Student: The target is an ester cyclase from Actinomycetes: MTDLRELQRAVQQAWSGQRWDAWRATCADGYTFDPGIGVPLDLEQTMLWNIATFTAFPDFSEVVRHVYIDGNTVITEVLGQGGSAGEFRLFGSTLIPATGRRFELSYVKVLVFDERGLVIEDRQYQDWGSVRAQLGAV
The starting nanobody, numbered sequentially, is: EVQLVESGGGLVQAGGSLRLSCVASGIDSDGNVAAWYRQPPGNERDWVATILGDLALYADSVKGRFTVSRDNAKNTLYLQMNSLEPEDTATYYCWDVLLNIWGQGTLVTVSS

The two are predicted to dock like this:
Amino acid sequence: MTDLRELQRAVQQAWSGQRWDAWRATCADGYTFDPGIGVPLDLEQTMLWNIATFTAFPDFSEVVRHVYIDGNTVITEVLGQGGSAGEFRLFGSTLIPATGRRFELSYVKVLVFDERGLVIEDRQYQDWGSVRAQLGAV
Amino acid sequence: EVQLVESGGGLVQAGGSLRLSCVASGIDSDGNVAAWYRQPPGNERDWVATILGDLALYADSVKGRFTVSRDNAKNTLYLQMNSLEPEDTATYYCWDVLLNIWGQGTLVTVSS
């Protein structure tokens, strides 16, 4: 049985290190990501999300605080932080303007692994209102 | 204060078309993630469509018949509904995803 804690750690380390080839290798065919908007993005749309995140917040970092496992699902409570150094732009729109301010947020990530140990479903739950308020973006 | 106001609902015969509008006030809707949901009588609220920048996503039940769009100059989200069916009868709501604000809804009734 593959150790899901080690798999989650590998996914997070690749993402946090912006090692995109390694990160893509953790994703299954049919990978989807819901960033808390209620609809899934495919892998290539998620890559645009990843790039947009680090463009807007070049020093973004996250620390896993708690890990819970149920079957092939790993749930993490995460503390993230970053400073706004650019616009968070995605699909031709600015979702969060550049403000020069910092934010800190606790949020939840859910990773569902397939039987090969690859991520097939990725969901994130966060308070977008809090992020915008901390950054001074109404 | 931030408000979303839907309009354009009404009674239409099956096969007809309607265009719903959602006007945002008190916010700049450029760069917001926006969605349409609908609540059929006596049922749960169902996702219809979401717009995120230039990306539009649709529920399978409306794909090819409905089109979501945004006019940033007017702070307005649109839902163009074509080839309407009686099953499309519902109160339609717009939702600003990032601010978690809902409009009051506009009723669409599709008669056979």

Tutor: All structures and effects on binding here are computed by a model, not measured in a laboratory.

Student: Binder L57, in CDR2, rests against target V39. What does L57V do?

Tutor: The ranking barely moves, so leucine stays. Valine still reaches V39, suggesting that contact needs little length.

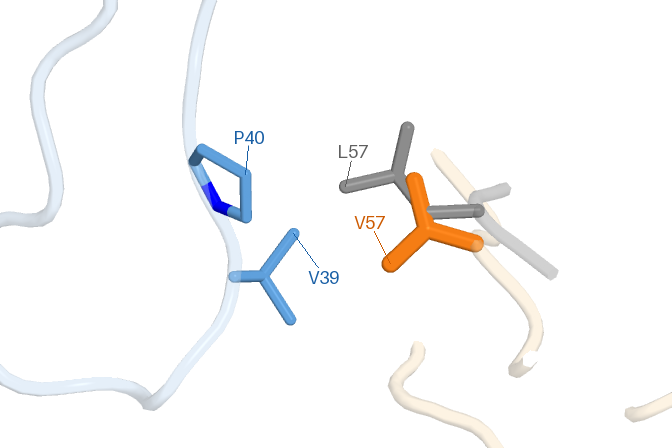
L57V beside target V39 and P40, with the old side chain gray, the new one orange and target residues blue. Dashes in these pictures mark polar contacts in a single prediction; the text counts only contacts that most of the models share.

Student: In CDR3, L98 lies against target W128 and R132. What about L98M?

Tutor: It ranks about level and is not kept. Methionine, similarly hydrophobic, preserves both contacts, and an added backbone hydrogen bond to target G129 brings no evident gain.

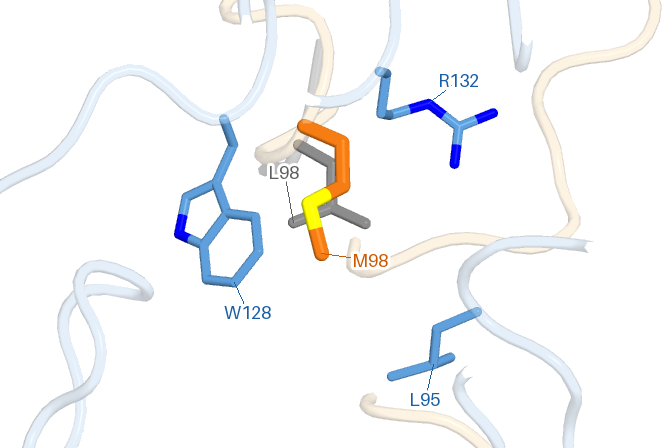
L98M with target L95, W128 and R132.

Student: Binder G31 grazes target S93, T94 and L95, while G53 grazes L90, F91 and S93. How does G31P/G53R/L98F fare?

Tutor: It ranks far lower, with no reliable pose. Each swap adds bulk or rigidity, but their effects cannot be separated.

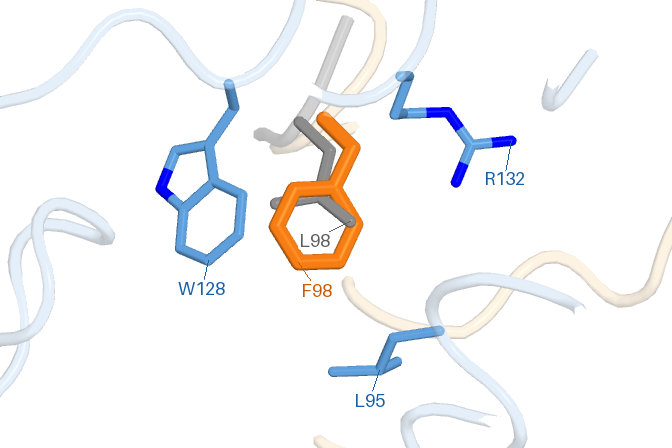
L98F with target L95, W128 and R132.

Student: Binder L55 leans on target F91. And G31A/G53S/L55W?

Tutor: The modelled interface deteriorates sharply, leaving no dependable placement. Tryptophan may be too large, or a glycine may supply a necessary backbone shape.

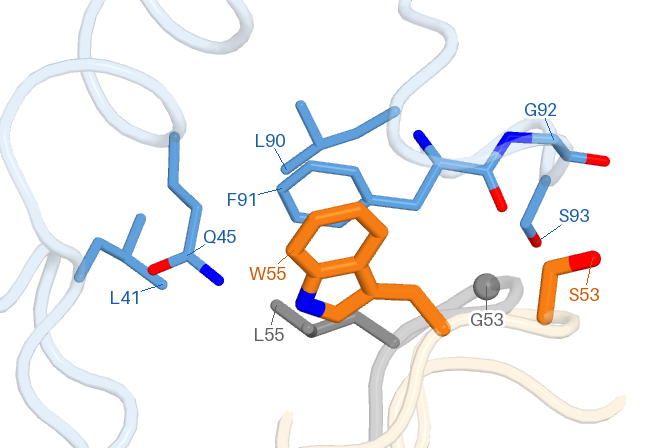
L55W and G53S near target Q45, F91 and S93.

Student: Binder L52 contacts target F91 and L95. Binder N32 brushes target L95 and R132, and binder W95 brushes I37. What of N32S/L52G/W95R?

Tutor: It is far less likely to bind, by the model, and finds no convincing pose. Removing leucine and putting a charge near I37 could both disrupt hydrophobic packing.

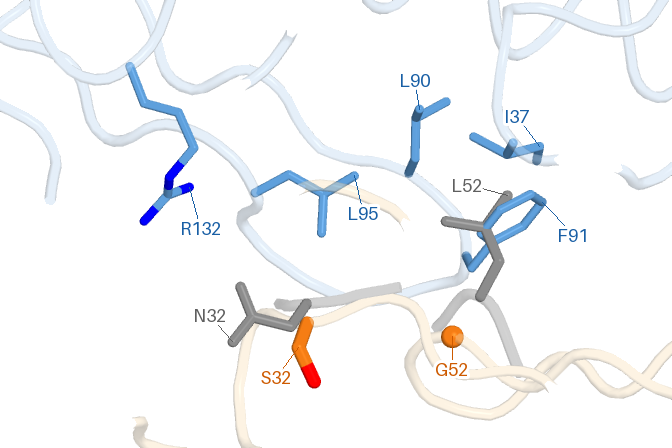
L52G and N32S near target I37, F91, L95 and R132.

Student: Binder D54 touches target F91, and their backbones share a hydrogen bond. What happens with G53L/D54V?

Tutor: The pair is computed to be strongly unfavorable, with the pose unresolved. Losing G53 is a recurring suspect, though branched valine might also distort the loop.

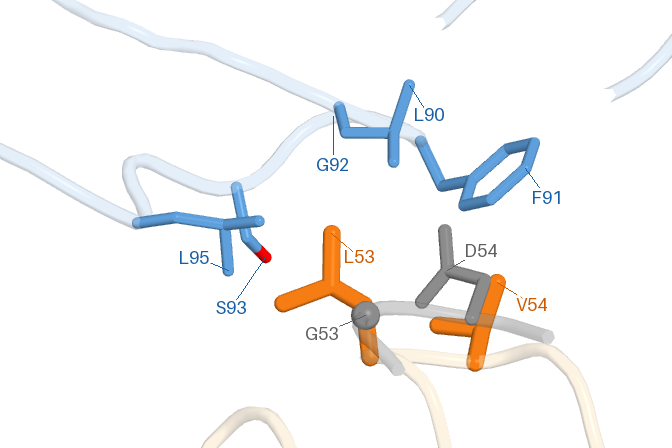
G53L and D54V near target L90, F91 and S93.

Student: What about L52S/L98F, at the leucines facing target F91 and W128 respectively?

Tutor: It falls far down the ranking and cannot be placed reliably. Serine offers little hydrophobic surface, and phenylalanine may crowd its site; either could be responsible.

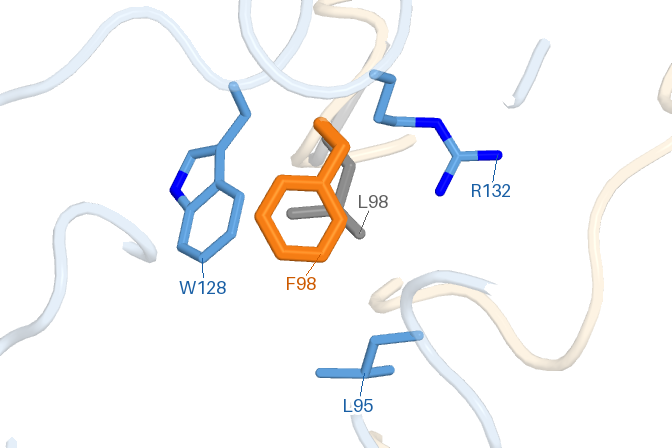
L98F overlaid on the earlier pose, with target L95, W128 and R132.

Student: And G31Q/L55Y, changing the glycine near target S93 and the leucine on F91?

Tutor: This variant is expected to be a much weaker binder, again without a trustworthy pose. Both variants with an aromatic at 55 do badly, but both also change G31.

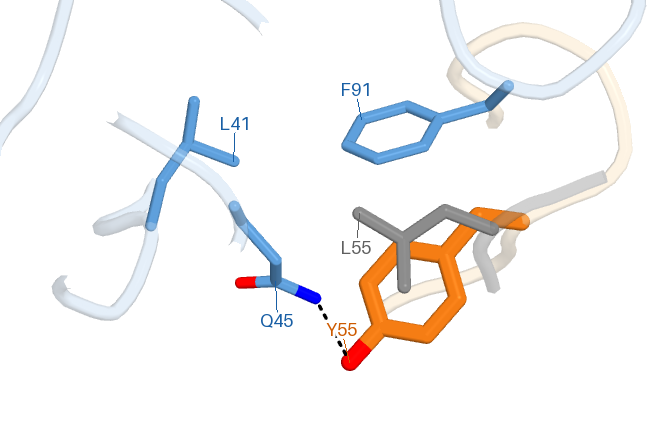
L55Y with target L41, Q45 and F91.

Student: D54E/L57K alters the residues on target F91 and V39. How does it compare?

Tutor: It ranks higher and becomes the best design so far. E54 keeps the backbone bond but loses the packing against F91. K57 still lies along V39 and hydrogen bonds to the backbone of target P40. Lysine's long stem and polar tip may suit this spot, though neither swap is isolated.

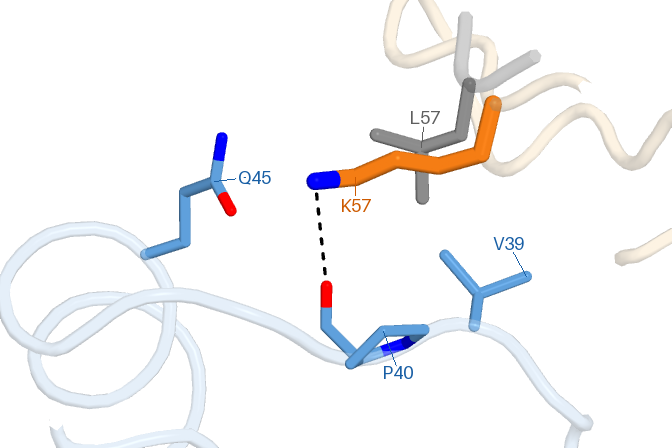
L57K with target V39, P40 and Q45.

Student: Binder G31 now has no steady contact, and V33 in CDR1 meets target I37 and L95. What does G31S/V33I bring?

Tutor: No appreciable change, so neither is kept. I33 touches the same partners and S31 has none. Evidently position 31 need not be glycine.

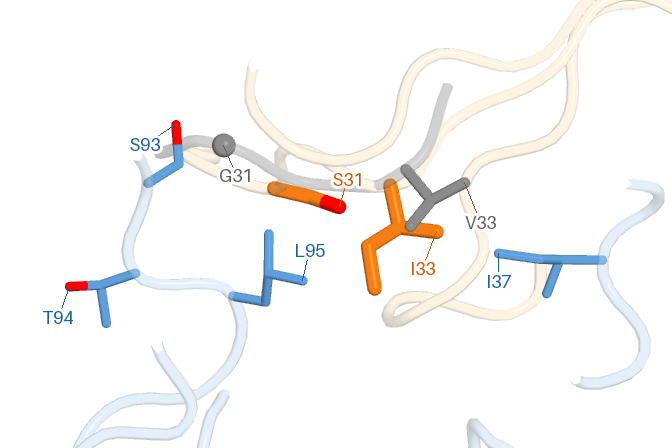
V33I and G31S near target I37, S93, T94 and L95.

Student: Binder L55 now contacts target Q45 and F91, and binder V97 contacts I37. What about L55N/V97I?

Tutor: The modelled interface deteriorates. N55 hydrogen bonds to Q45 but leaves F91, while I97 stays on I37. The pose shifts, gaining some contacts but breaking the bonds to the F91 and P40 backbones. Leucine's cover of F91 may matter more than a new polar contact.

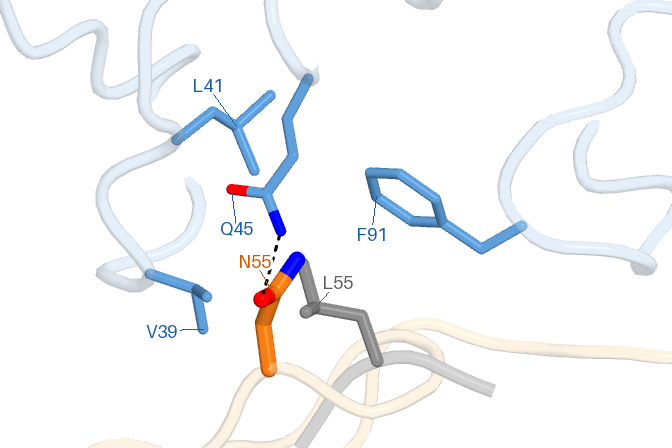
L55N with target V39, L41, Q45 and F91.

Student: Binder D30 skims target T94. How does D30Y/L52Q/G53D do, with the latter two beside F91?

Tutor: It ranks far lower, and no pose is credible. Polar groups beside that hydrophobic ring are a plausible cause, as is losing G53.

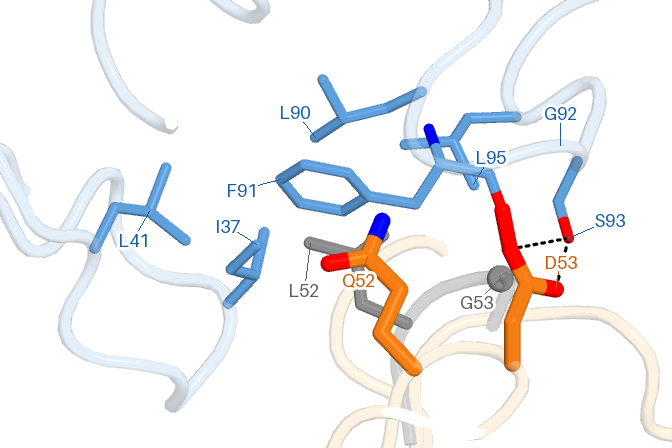
L52Q and G53D near target I37, L90, F91 and L95.

Student: And L52I alone, where leucine touches target F91 and L95?

Tutor: That is computed to be favorable and is carried forward. Isoleucine holds F91 and trades L95 for I37. Its branching probably fits better while retaining the hydrophobic bulk that glycine, serine and glutamine lack.

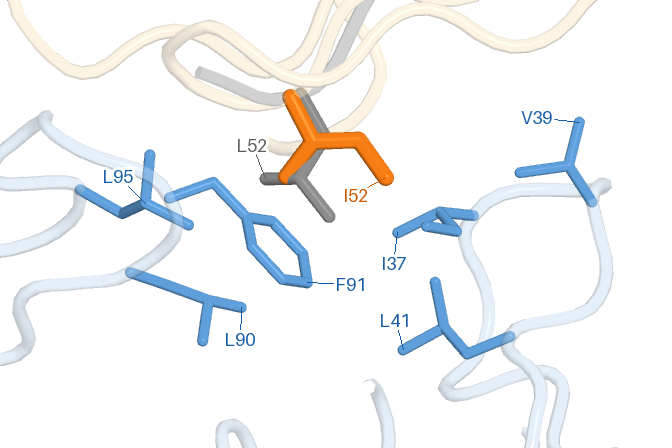
L52I with target I37, V39, F91 and L95.

Student: Binder D28 has no steady partner, D30 is near target T94, and V33 is on I37 and L95. What of D28T/D30G/V33L?

Tutor: The modelled interface improves, and all three stay. L33 keeps both partners, while T28 grazes target V138 and G30 grazes R132. Binder S29 now touches target P97 and hydrogen bonds to R132, and binder L98 reaches L95. CDR1 may settle better, but no single swap can be credited.

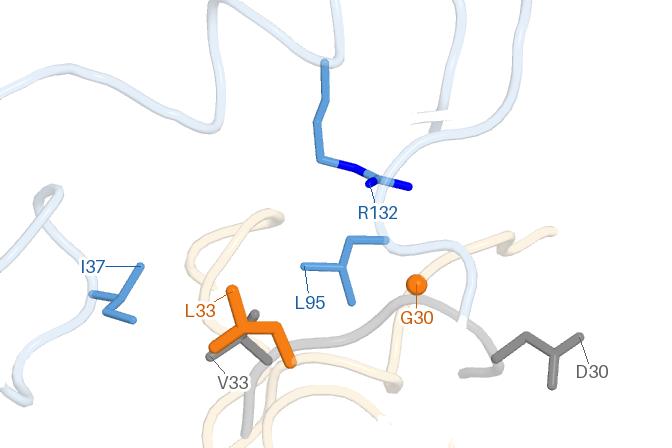
V33L and D30G with target I37, L95 and R132.

Student: What about L33A/E54D, at the contact with target I37 and L95 and the backbone bond to F91?

Tutor: It is expected to be a far weaker binder. A33 loses I37 and hardly reaches L95, whereas D54 keeps the bond and regains packing on F91. Since earlier designs tolerate aspartate, the gap left by alanine is the likelier cause.

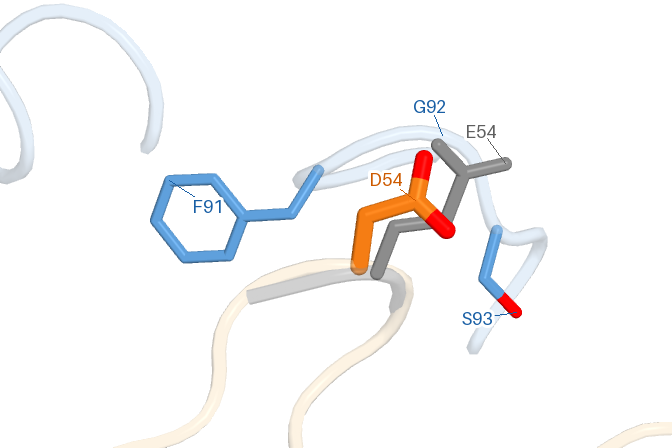
E54D with target F91, G92 and S93.

Student: Binder T28 brushes target V138, and L99 sits against R132 and V138. And T28Y/L99W?

Tutor: The ranking is essentially unchanged, and both are dropped. W99 adds target A137, and Y28 still only brushes V138. Binder S29 exchanges its R132 bond for a backbone bond with V138, and L98 loses R132, so gains and losses may cancel.

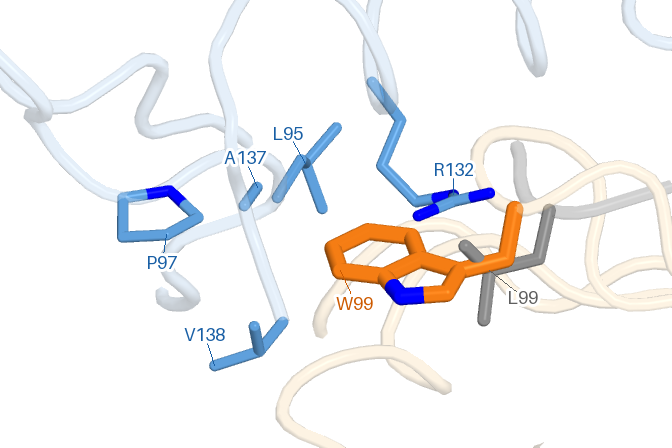
L99W with target L95, P97, R132, A137 and V138.

Student: Neither G31 nor N100 of the binder holds a steady contact. What does G31L/N100Q do?

Tutor: It is more likely to bind, by the model, and both swaps are kept. Q100 lies against target W128, perhaps thanks to its extra length, while L31 has no steady partner. Binder I27 gains V138, though S29 loses P97 and R132, and N32 loses S93. Each swap's share is uncertain.

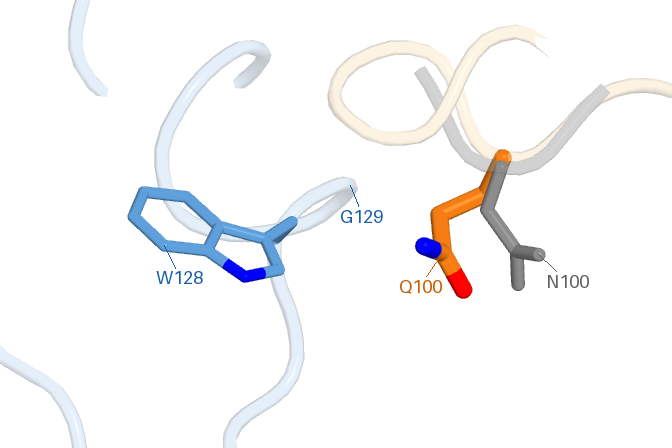
N100Q with target W128 and G129.

Student: Which design is best overall?

Tutor: The one carrying D28T/D30G/G31L/V33L/L52I/D54E/L57K/N100Q, which ranks far above the start and has a confidently predicted interface: EVQLVESGGGLVQAGGSLRLSCVASGITSGLNLAAWYRQPPGNERDWVATIIGELAKYADSVKGRFTVSRDNAKNTLYLQMNSLEPEDTATYYCWDVLLQIWGQGTLVTVSS

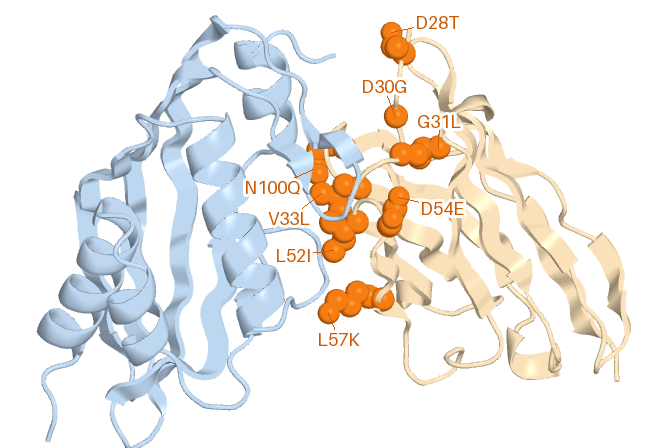
The final complex, with the target pale blue, the binder pale orange and the changed side chains as orange spheres.

Student: What does this target want from a binder?

Tutor: The predictions favor medium-sized aliphatic side chains over target I37, F91 and L95, supplied by binder L33, I52, L55, V97 and L98. Framework W47 and CDR2 T50 cover target V39. Binder E54 bonds to F91 through its backbone, and long, polar-tipped K57 bonds to the P40 backbone and Q45. In CDR3, V97, L98 and Q100 meet target W128, while L99 meets R132.

They disfavor alanine at binder 33, small or polar residues at 52, replacing G53 or L55, and phenylalanine at 98. Those cautions all come from combined swaps, so each remains an inference.